Researcher: The target is a pyridoxamine 5'-phosphate oxidase N-terminal domain-containing protein from Lipomycetaceae: MPILADAHEPVDAEEGCSLPAEVISCLKSARFLQLGTSYRDYPHVSLMNYTYIPKGDAVPYEEDAVIVMTSERQTKKFFNITVNSRVSILVHDWVSKQTTNNAPQGLTQFLLSMNQAELSSISATLNGRARIVDDDAEARFFKEKHLASNPTDARLFIDAENVAVIVVKVSSARVADVDNNIVNWKEPGAESTPQLNNAGPNGASHTNGTL

The starting design is a 76-residue minibinder: SNSFIDEAAVRRVAEALIAEKKGQAGESDVEMLRSMSPELLLTVMSIILDLFPVSEELRKAFAELLKDIQYGDKRD

Modelled complex:
């Protein structure tokens, strides 16, 4: 019965100290993500080039895996992060499913085939916290990591004094494939996505925030 | 799967982007660019710049585009 698959019943999150392999694969294969930030009730979404740094590779600054981005300090996303560190990320793996044309007939036809193909088999929504890097040595470390994984011509603008490094640590993920199979993950002790609970007439009664 | 992208085709995308910025793009180049999602276009260009030697002009044009997309949400 397909109804239960579409009901999206609460699924206990799989706990682990490392991101799921599907999320890691997606982060390694994509070049861009959608970054969600907010100020009060005002959300903002932007397309960001990023670098995934695997667990252990950002020591001594971060022991866990992180996602690195850069922004001018005068942007809405920068302001939002300084007052609200909670962020959301949407990322897809970039995968061409095209199996035809051993010899492309030209760039236009090649790009049309990629645009028409199913380009993603995994969609991941990540939640976590962003921070602005204040220390100059730390910022230089992350900028060099970012440039190593992306076009070096970005140096033309990321080395400017008004450009900040943003480091995101992911605490939970929701992964969906093309068949709408859903896997939820969280690190131990991470805050759960808020559930809408009727606390009863009291309204002041709170469950302790968990996880 | 095909292990590489046609370099001439890659250069044609790059040249179309430069021409469009200068208002000099041909009609078929404009149609190609308009048919691509922004994310797909940026991803393809990022891959191109990693894998192929391209002109300094193209590298600067892409860097400028990337800067505008990422940093264009200036506060008032």
């Amino acid at each position: 019965m397909p109804i239960l698959a579409d009901a999206h019943e609460p699924v206990d999150a799989e706990e682990g100290c490392s991101l799921p392999a599907e999320v890691i694969s997606c982060l390694k294969s994509a070049r861009f993500l959608q970054l969600g930030t907010s100020y009060r009730d005002y959300p903002h979404v932007s397309l960001m080039n990023y670098t995934y740094i695997p667990k252990g590779d950002a020591v001594p600054y971060e022991e866990d895996a992180v996602i690195v981005m850069t922004s001018e300090r005068q942007t809405k996303k920068f302001f939002n992060i300084t007052v609200n560190s909670r962020v959301s990320i949407l990322v897809h793996d970039w995968v061409s499913k095209q199996t035809t044309n051993n010899a492309p007939q030209g760039l236009t036809q090649f790009l049309l085939s990629m645009n028409q193909a199913e380009l993603s088999s995994i969609s991941a929504t990540l939640n976590g916290r962003a921070r602005i890097v204040d220390d100059d040595a730390e910022a230089r470390f992350f900028k060099e990591k970012h440039l190593a994984s992306n076009p070096t011509d970005a140096r033309l603008f990321i080395d400017a004094e008004n450009v900040a490094v943003i480091v995101v640590k992911v605490s939970s993920a929701r992964v969906a494939d093309v068949d709408n199979n859903i896997v939820n993950w969280k690190e131990p002790g991470a805050e759960s996505t808020p559930q809408l609970n009727n606390a009863g007439p009291n309204g002041a009664s709170h469950t302790n925030g968990t996880l | 799967s095909n292990s590489f992208i046609d370099e001439a085709a890659v250069r044609r995308v790059a040249e179309a982007l430069i021409a469009e910025k200068k208002g000099q793009a041909g009609e078929s180049d404009v149609e190609m660019l308009r048919s691509m999602s922004p994310e797909l276009l940026l991803t393809v260009m990022s891959i191109i710049l990693d894998l192929f030697p391209v002109s300094e002009e193209l590298r600067k044009a892409f860097a400028e585009l990337l800067k505008d997309i990422q940093y264009g949400d200036k506060r008032d």

Where do they meet?

Modeller: Every structure and binding outcome here comes from computation rather than experiment. The binder's first three helices lie against a hydrophobic stretch of the target that includes W94, L107, F110, L111 and M114, and helix 3 also reaches the target's R31 and F32. Binder helix 4 meets target residues L47 to N49, and the tail beyond it runs along the target's E72 to K77. The starting design is our first reference, and any design that outranks the reference takes its place.

Researcher: Would L42→K be preferred over the reference for engaging the target?

Modeller: No, the reference is predicted to bind far better. L42, in binder helix 3, rests against the target's F32 and L47, while the lysine design cannot be placed reliably. A charge is probably costly between those greasy side chains.

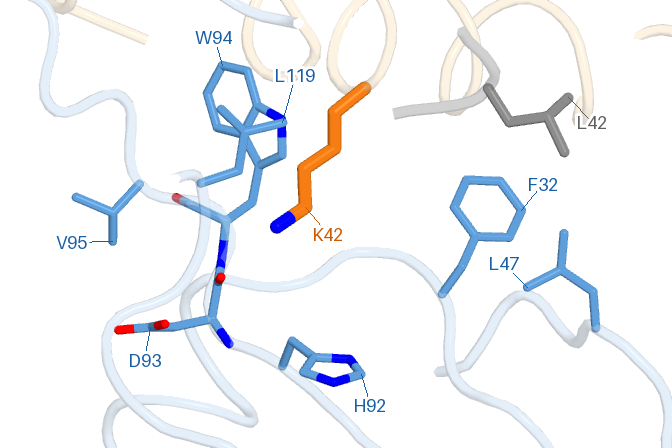
L42→K overlaid on the reference pose near target F32, L47 and W94, with the old side chain gray, the new one orange and target residues blue. Each close-up shows one of several predicted models, with close polar atoms joined by dashes; only those that persist from model to model count as bonds in the text.

Researcher: Does L66→Y make the association less stable?

Modeller: Yes, the modelled association becomes less stable. L66, in helix 4, touches the target's F32. With tyrosine the binding pose is uncertain, perhaps because its large, rigid ring fits poorly there.

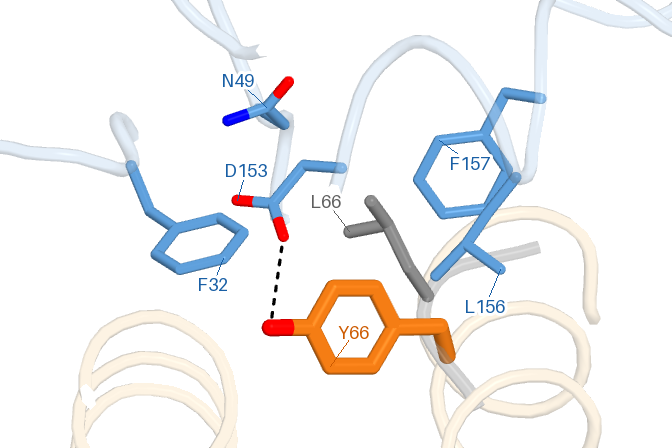
L66→Y beside target F32, N49 and F157.

Researcher: Does D73→Y push affinity up or down?

Modeller: Down, and sharply, in the prediction. D73, in the binder's tail, hydrogen-bonds to the target's H44 and the backbone of K76 and K77, and forms a salt bridge with K77. Tyrosine leaves no dependable pose, presumably because a bulky neutral ring cannot stand in for that compact carboxylate.

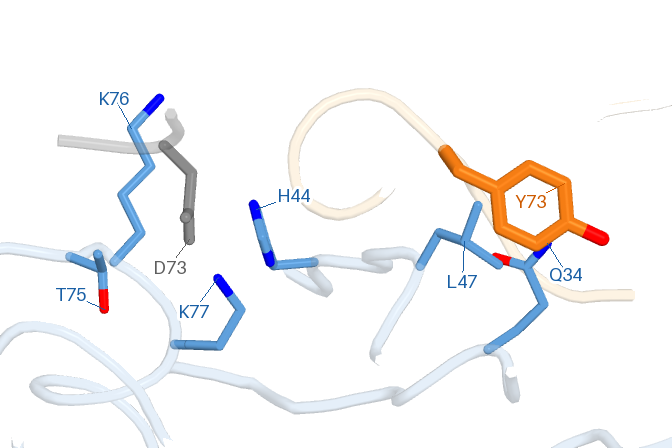
D73→Y overlaid on the reference pose near target H44, K76 and K77.

Researcher: Up, down, or flat: binding after Q70→M?

Modeller: Up, as computed. At the end of helix 4, methionine gives up glutamine's hydrogen bond to the target's N49 backbone, but keeps the contacts with M48 and N49 and the backbone bond to K77. It also reaches the target's F157, so extra nonpolar packing seems to outweigh the lost bond. This design becomes the reference.

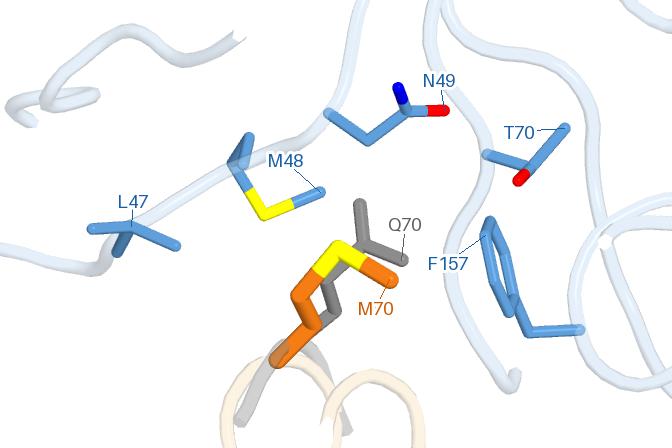
Q70→M among target M48, N49 and F157.

Researcher: If R12→A, T43→K and K74→N were made together, would binding suffer?

Modeller: Yes, predicted binding suffers badly, and no clear pose emerges. In the reference, R12 of helix 1 has no consistent partner, T43 of helix 3 sits against the target's R31 and W94, and K74 of the tail pairs with the target's E72. A lysine beside R31 or the lost salt bridge could be responsible, but the effects cannot be separated.

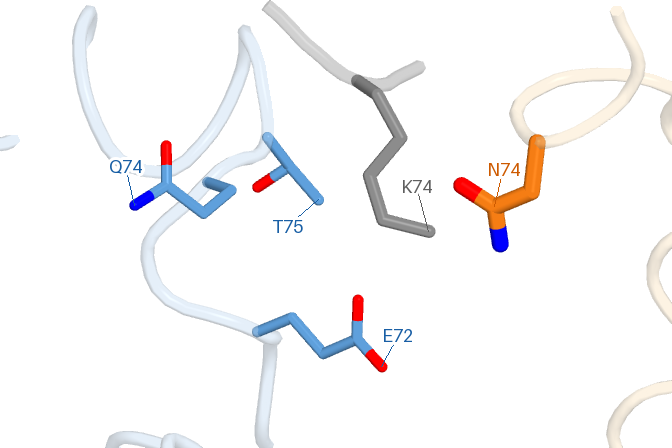
K74→N overlaid on the reference pose near target E72, Q74 and T75.

Researcher: Should a design with L40→F, R59→K and L66→Q be considered a downgrade?

Modeller: No, it is a predicted upgrade. In helix 3, F40 keeps leucine's contacts with the target's W94, M114 and E118, though not N115, and its ring plausibly suits the tryptophan and methionine. In helix 4, K59 only grazes the target's D153, as arginine does, and Q66 meets the target's F32 and F157, as leucine does. No single replacement can take the credit, and all three pass into the new reference.

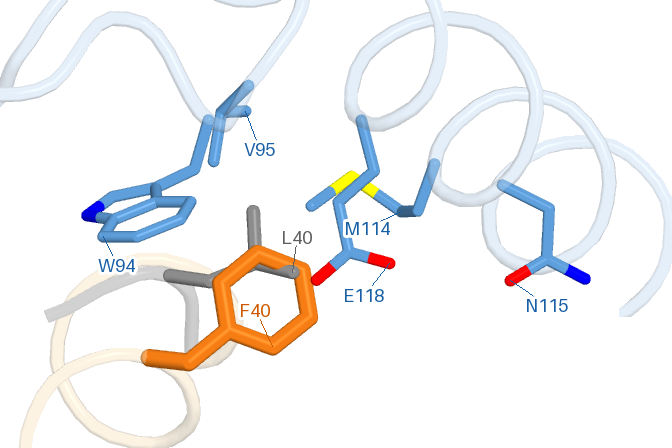
L40→F beside target W94, M114 and E118.

Researcher: Would a design combining I47→G, Q66→N and R75→S be preferred?

Modeller: No, the reference is expected to bind much better, and this design has no trustworthy pose. Glycine removes the helix 3 side chain that meets the target's R31, V95 and F110, and may loosen the helix. Asparagine shortens the reach toward the target's F32 and F157, and serine removes most of the tail side chain lying along its T75, K76 and F79. Any of these could contribute.

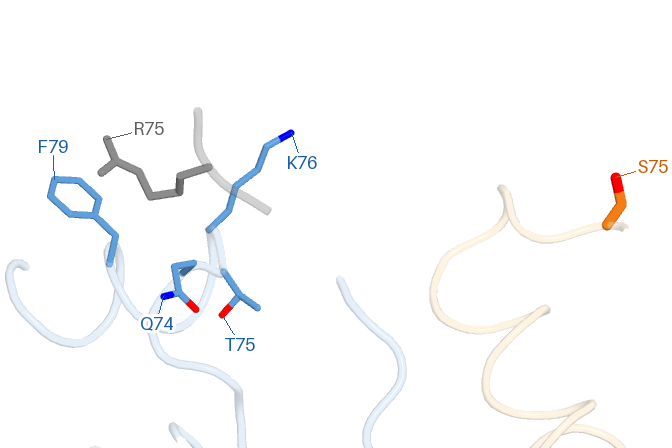
R75→S overlaid on the reference pose near target T75, K76 and F79.

Researcher: Does T43→V alone make the association less stable?

Modeller: Yes, much less stable in the model. Threonine contacts the target's R31, whereas valine meets its F32 and W94 in a shifted pose. The binder's K21 and D29 also lose hold of the target's L107 and T108. The two side chains are similar in size, so threonine's hydroxyl may help position helix 3.

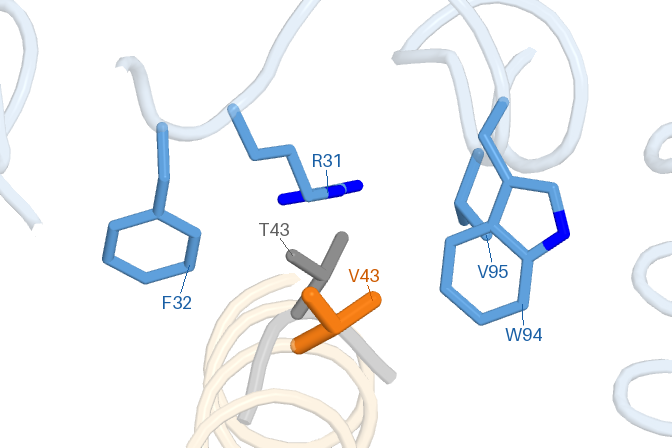
T43→V among target R31, F32 and W94.

Researcher: Which way does K60→R push affinity?

Modeller: Down, by the prediction. In helix 4, lysine just brushes the target's L156 and arginine just brushes its D153. Elsewhere, the binder's E39 and T43 gain contact with the target's W94, while D29 loses packing against T108. These contacts offer no clear explanation.

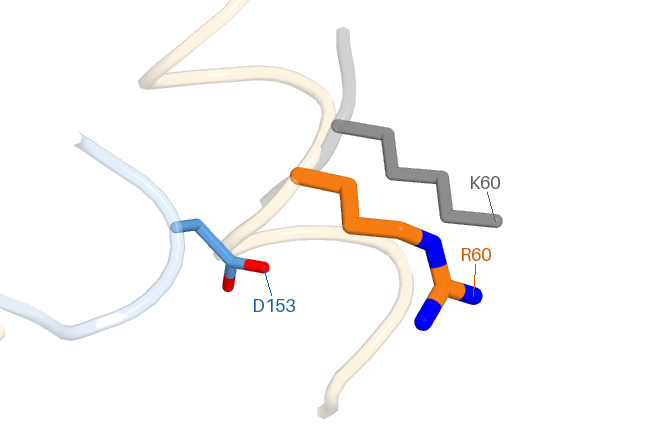
K60→R near target D153.

Researcher: Up, down, or flat after E64→K, Q66→M and R75→Q together?

Modeller: Far down, as modelled. In helix 4, K64 largely loses glutamate's contact with the target's L156, while M66 keeps the target's F32 and F157 and adds N49. In the tail, Q75 retains arginine's partners but lacks its charge. Binder contacts with the target's L107 and L111 also thin out, and the loss cannot be pinned on one replacement.

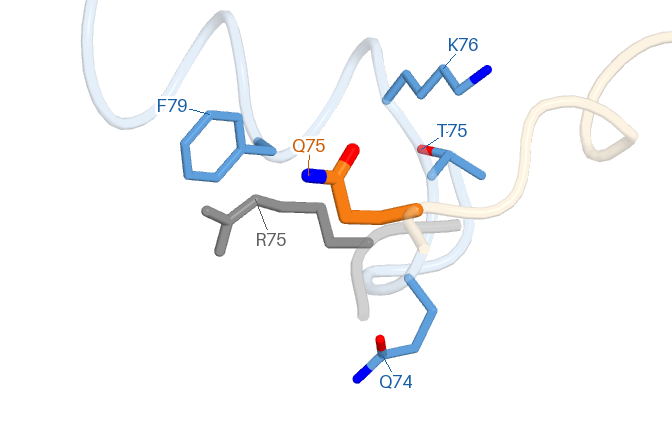
R75→Q beside target Q74, T75, K76 and F79.

Researcher: If S28→E were made, would binding suffer?

Modeller: No, binding is predicted to improve. Neither serine nor glutamate at this helix 2 position holds a lasting contact with the target, although the binder's E39 and T43 now reach the target's W94. The K60→R design gains those contacts too, so they do not explain the benefit, which may be indirect. The reference now includes E28.

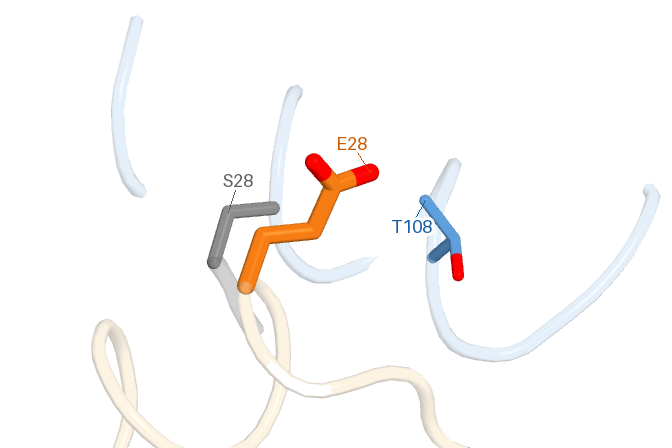
S28→E near target T108.

Researcher: Is D50→T a downgrade?

Modeller: Yes, a large predicted downgrade. D50, in helix 3, forms a salt bridge with the target's R31, which the neutral threonine scarcely reaches. The binder's K21 and D29 also lose packing against the target's L107, T108 and L111. The charge pair probably helps seat the binder.

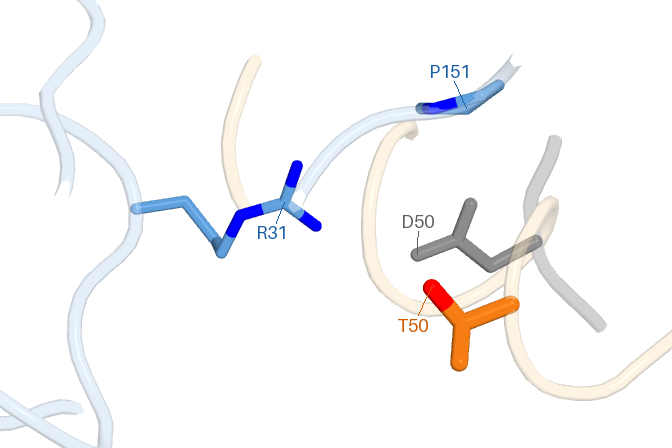
D50→T near target R31 and P151.

Researcher: Would Q66→D be preferred over the reference?

Modeller: No, computed binding strongly favors the reference. Q66 lies against the target's F32 and F157 and now also hydrogen-bonds to N49, while aspartate gives no credible pose. Leucine and glutamine are both accommodated here, so a short, charged side chain probably sits badly against those rings.

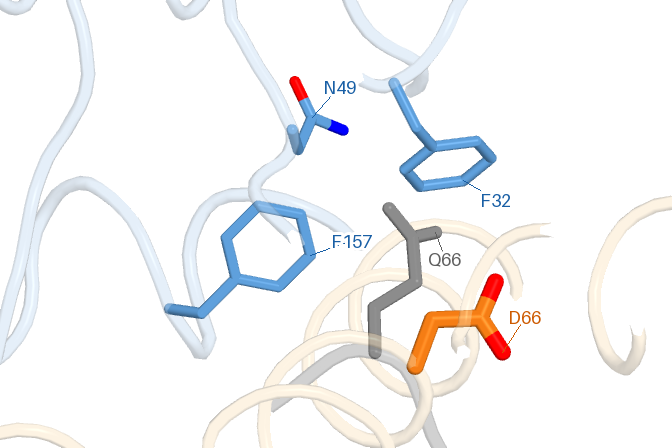
Q66→D overlaid on the reference pose near target F32, N49 and F157.

Researcher: Does L33→I make the association less stable?

Modeller: No, predicted stability is about the same. Both side chains touch the target's L111 from helix 2, suggesting that this contact tolerates a change in branching. The reference keeps leucine.

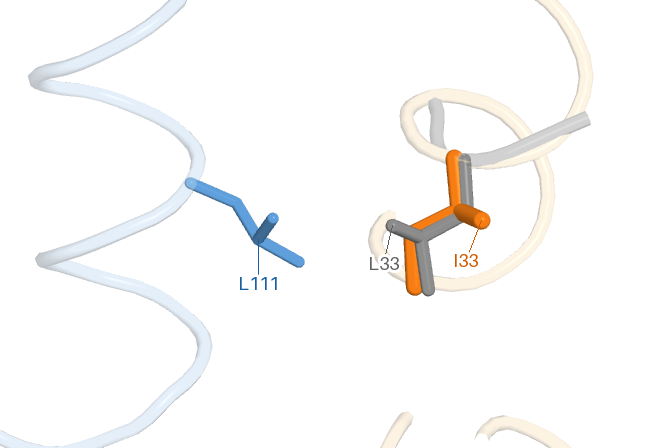
L33→I beside target L111.

Researcher: Do D50→H, F52→M and K60→A together push affinity up or down?

Modeller: Steeply down in the prediction, with the pose unresolved. Histidine removes the charge that pairs with the target's R31. Methionine replaces the ring, in the loop after helix 3, that lies against the target's G106, L107 and F110, and alanine removes only a glancing contact with its D153. Given D50→T, the missing salt bridge is a likely contributor, though this design does not isolate it.

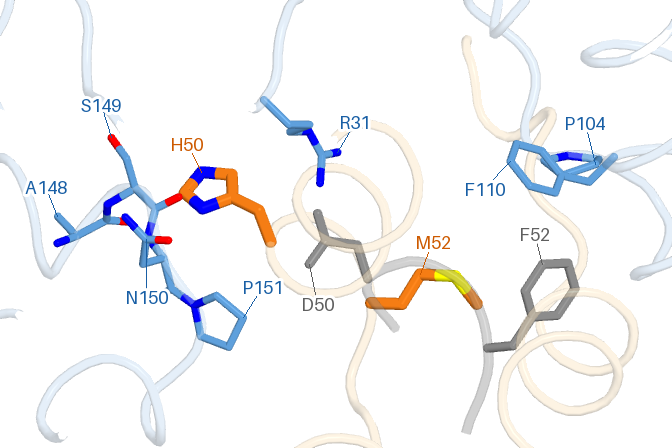
F52→M and D50→H overlaid on the reference pose near target R31, P104 and F110.

Researcher: Up, down, or flat: binding after S46→K?

Modeller: Down by a wide margin, as computed. S46, in helix 3, hydrogen-bonds to the target's R31 through both side chain and backbone. The lysine design has no well-defined placement, probably because a long, positive side chain crowds and repels that arginine.

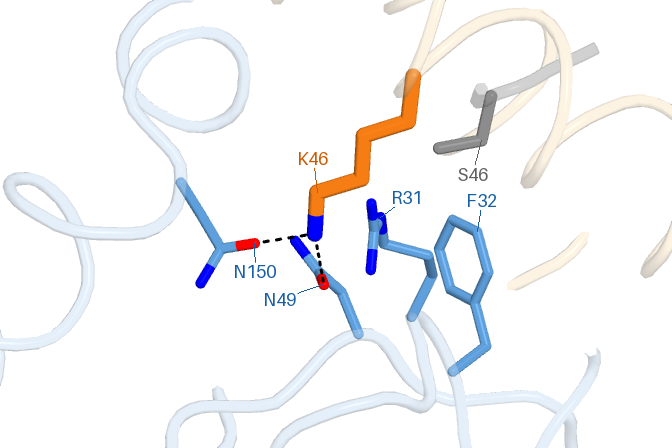
S46→K near target R31, F32 and N49.

Researcher: If N2→F were made, would binding suffer?

Modeller: No, it is expected to hold steady. Near the binder's N-terminus, asparagine hydrogen-bonds to the backbone of the target's V45, and phenylalanine leans against that valine instead. The exchange appears roughly even, and the reference keeps asparagine.

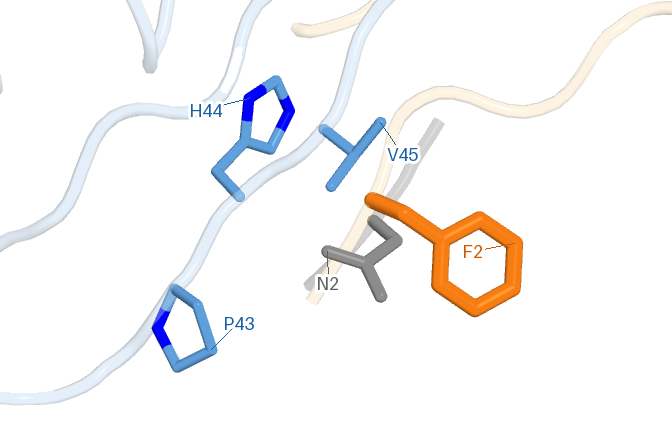
N2→F beside target P43, H44 and V45.

Researcher: Should R75→L be considered a downgrade?

Modeller: Yes, a large one in the model. Leucine keeps the backbone hydrogen bond with the target's Q74 and the contacts with T75, K76 and F79, and adds packing against Q74. Farther away, the binder's K21 and D29 lose the target's L107 and T108. The local contacts do not account for the drop, but this replacement alone shows that the predictions prefer arginine to leucine here.

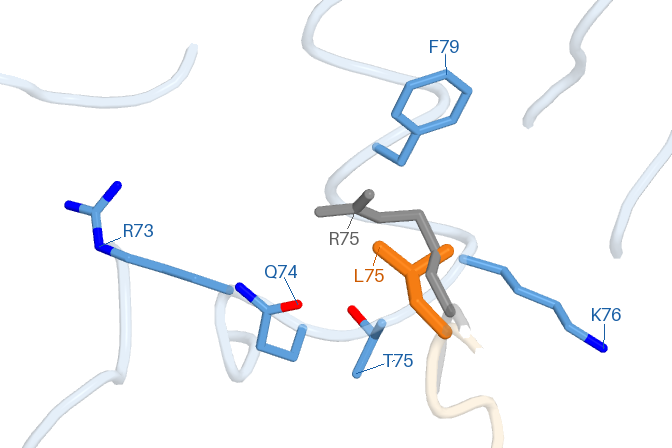
R75→L beside target Q74, T75, K76 and F79.

Researcher: Which design is best overall?

Modeller: The one carrying S28→E, L40→F, R59→K, L66→Q and Q70→M, which is predicted to bind far better than the start, with a confidently modelled interface: SNSFIDEAAVRRVAEALIAEKKGQAGEEDVEMLRSMSPEFLLTVMSIILDLFPVSEELKKAFAELQKDIMYGDKRD

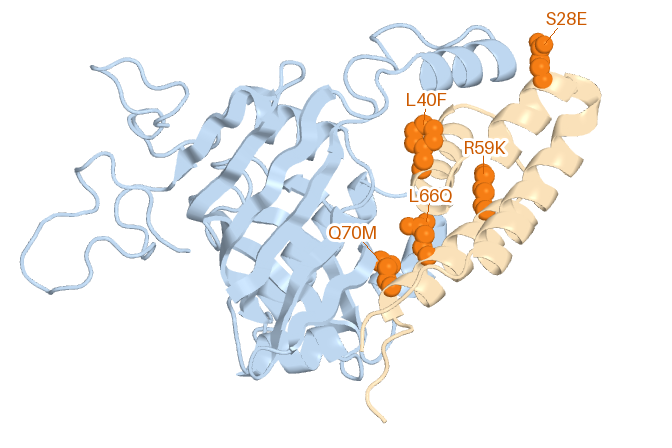
The whole final complex, with the target pale blue, the binder pale orange and side chains that differ from the start as orange spheres.

Researcher: What does this target want from a binder?

Modeller: The predictions favor hydrophobic coverage held in place by specific polar contacts. Around the target's R31, they favor a small hydrogen-bonding residue at binder position 46, an acid at 50, and threonine over valine at 43. In the tail, they favor D73 for the target's H44, K76 and K77, and arginine at 75. The salt bridge from binder K74 to target E72 looks useful too, though it is never changed alone.

For packing, they favor leucine at binder position 42 against the target's F32, and methionine at 70 against M48 and F157. Position 66 accommodates leucine or glutamine. The best design also covers the target's W94, M114, F110 and L107 with F40, I47, I48 and F52, whose separate contributions remain uncertain. Binder positions 2 and 33 tolerate the replacements tried, while glutamate at 28 and lysine at 60 are preferred for reasons the contacts leave open.

The predictions argue against lysine at binder positions 42 and 46, tyrosine or aspartate at 66, and giving up the acid at 50 or 73. Even a conservative replacement can be costly, as T43→V and K60→R suggest.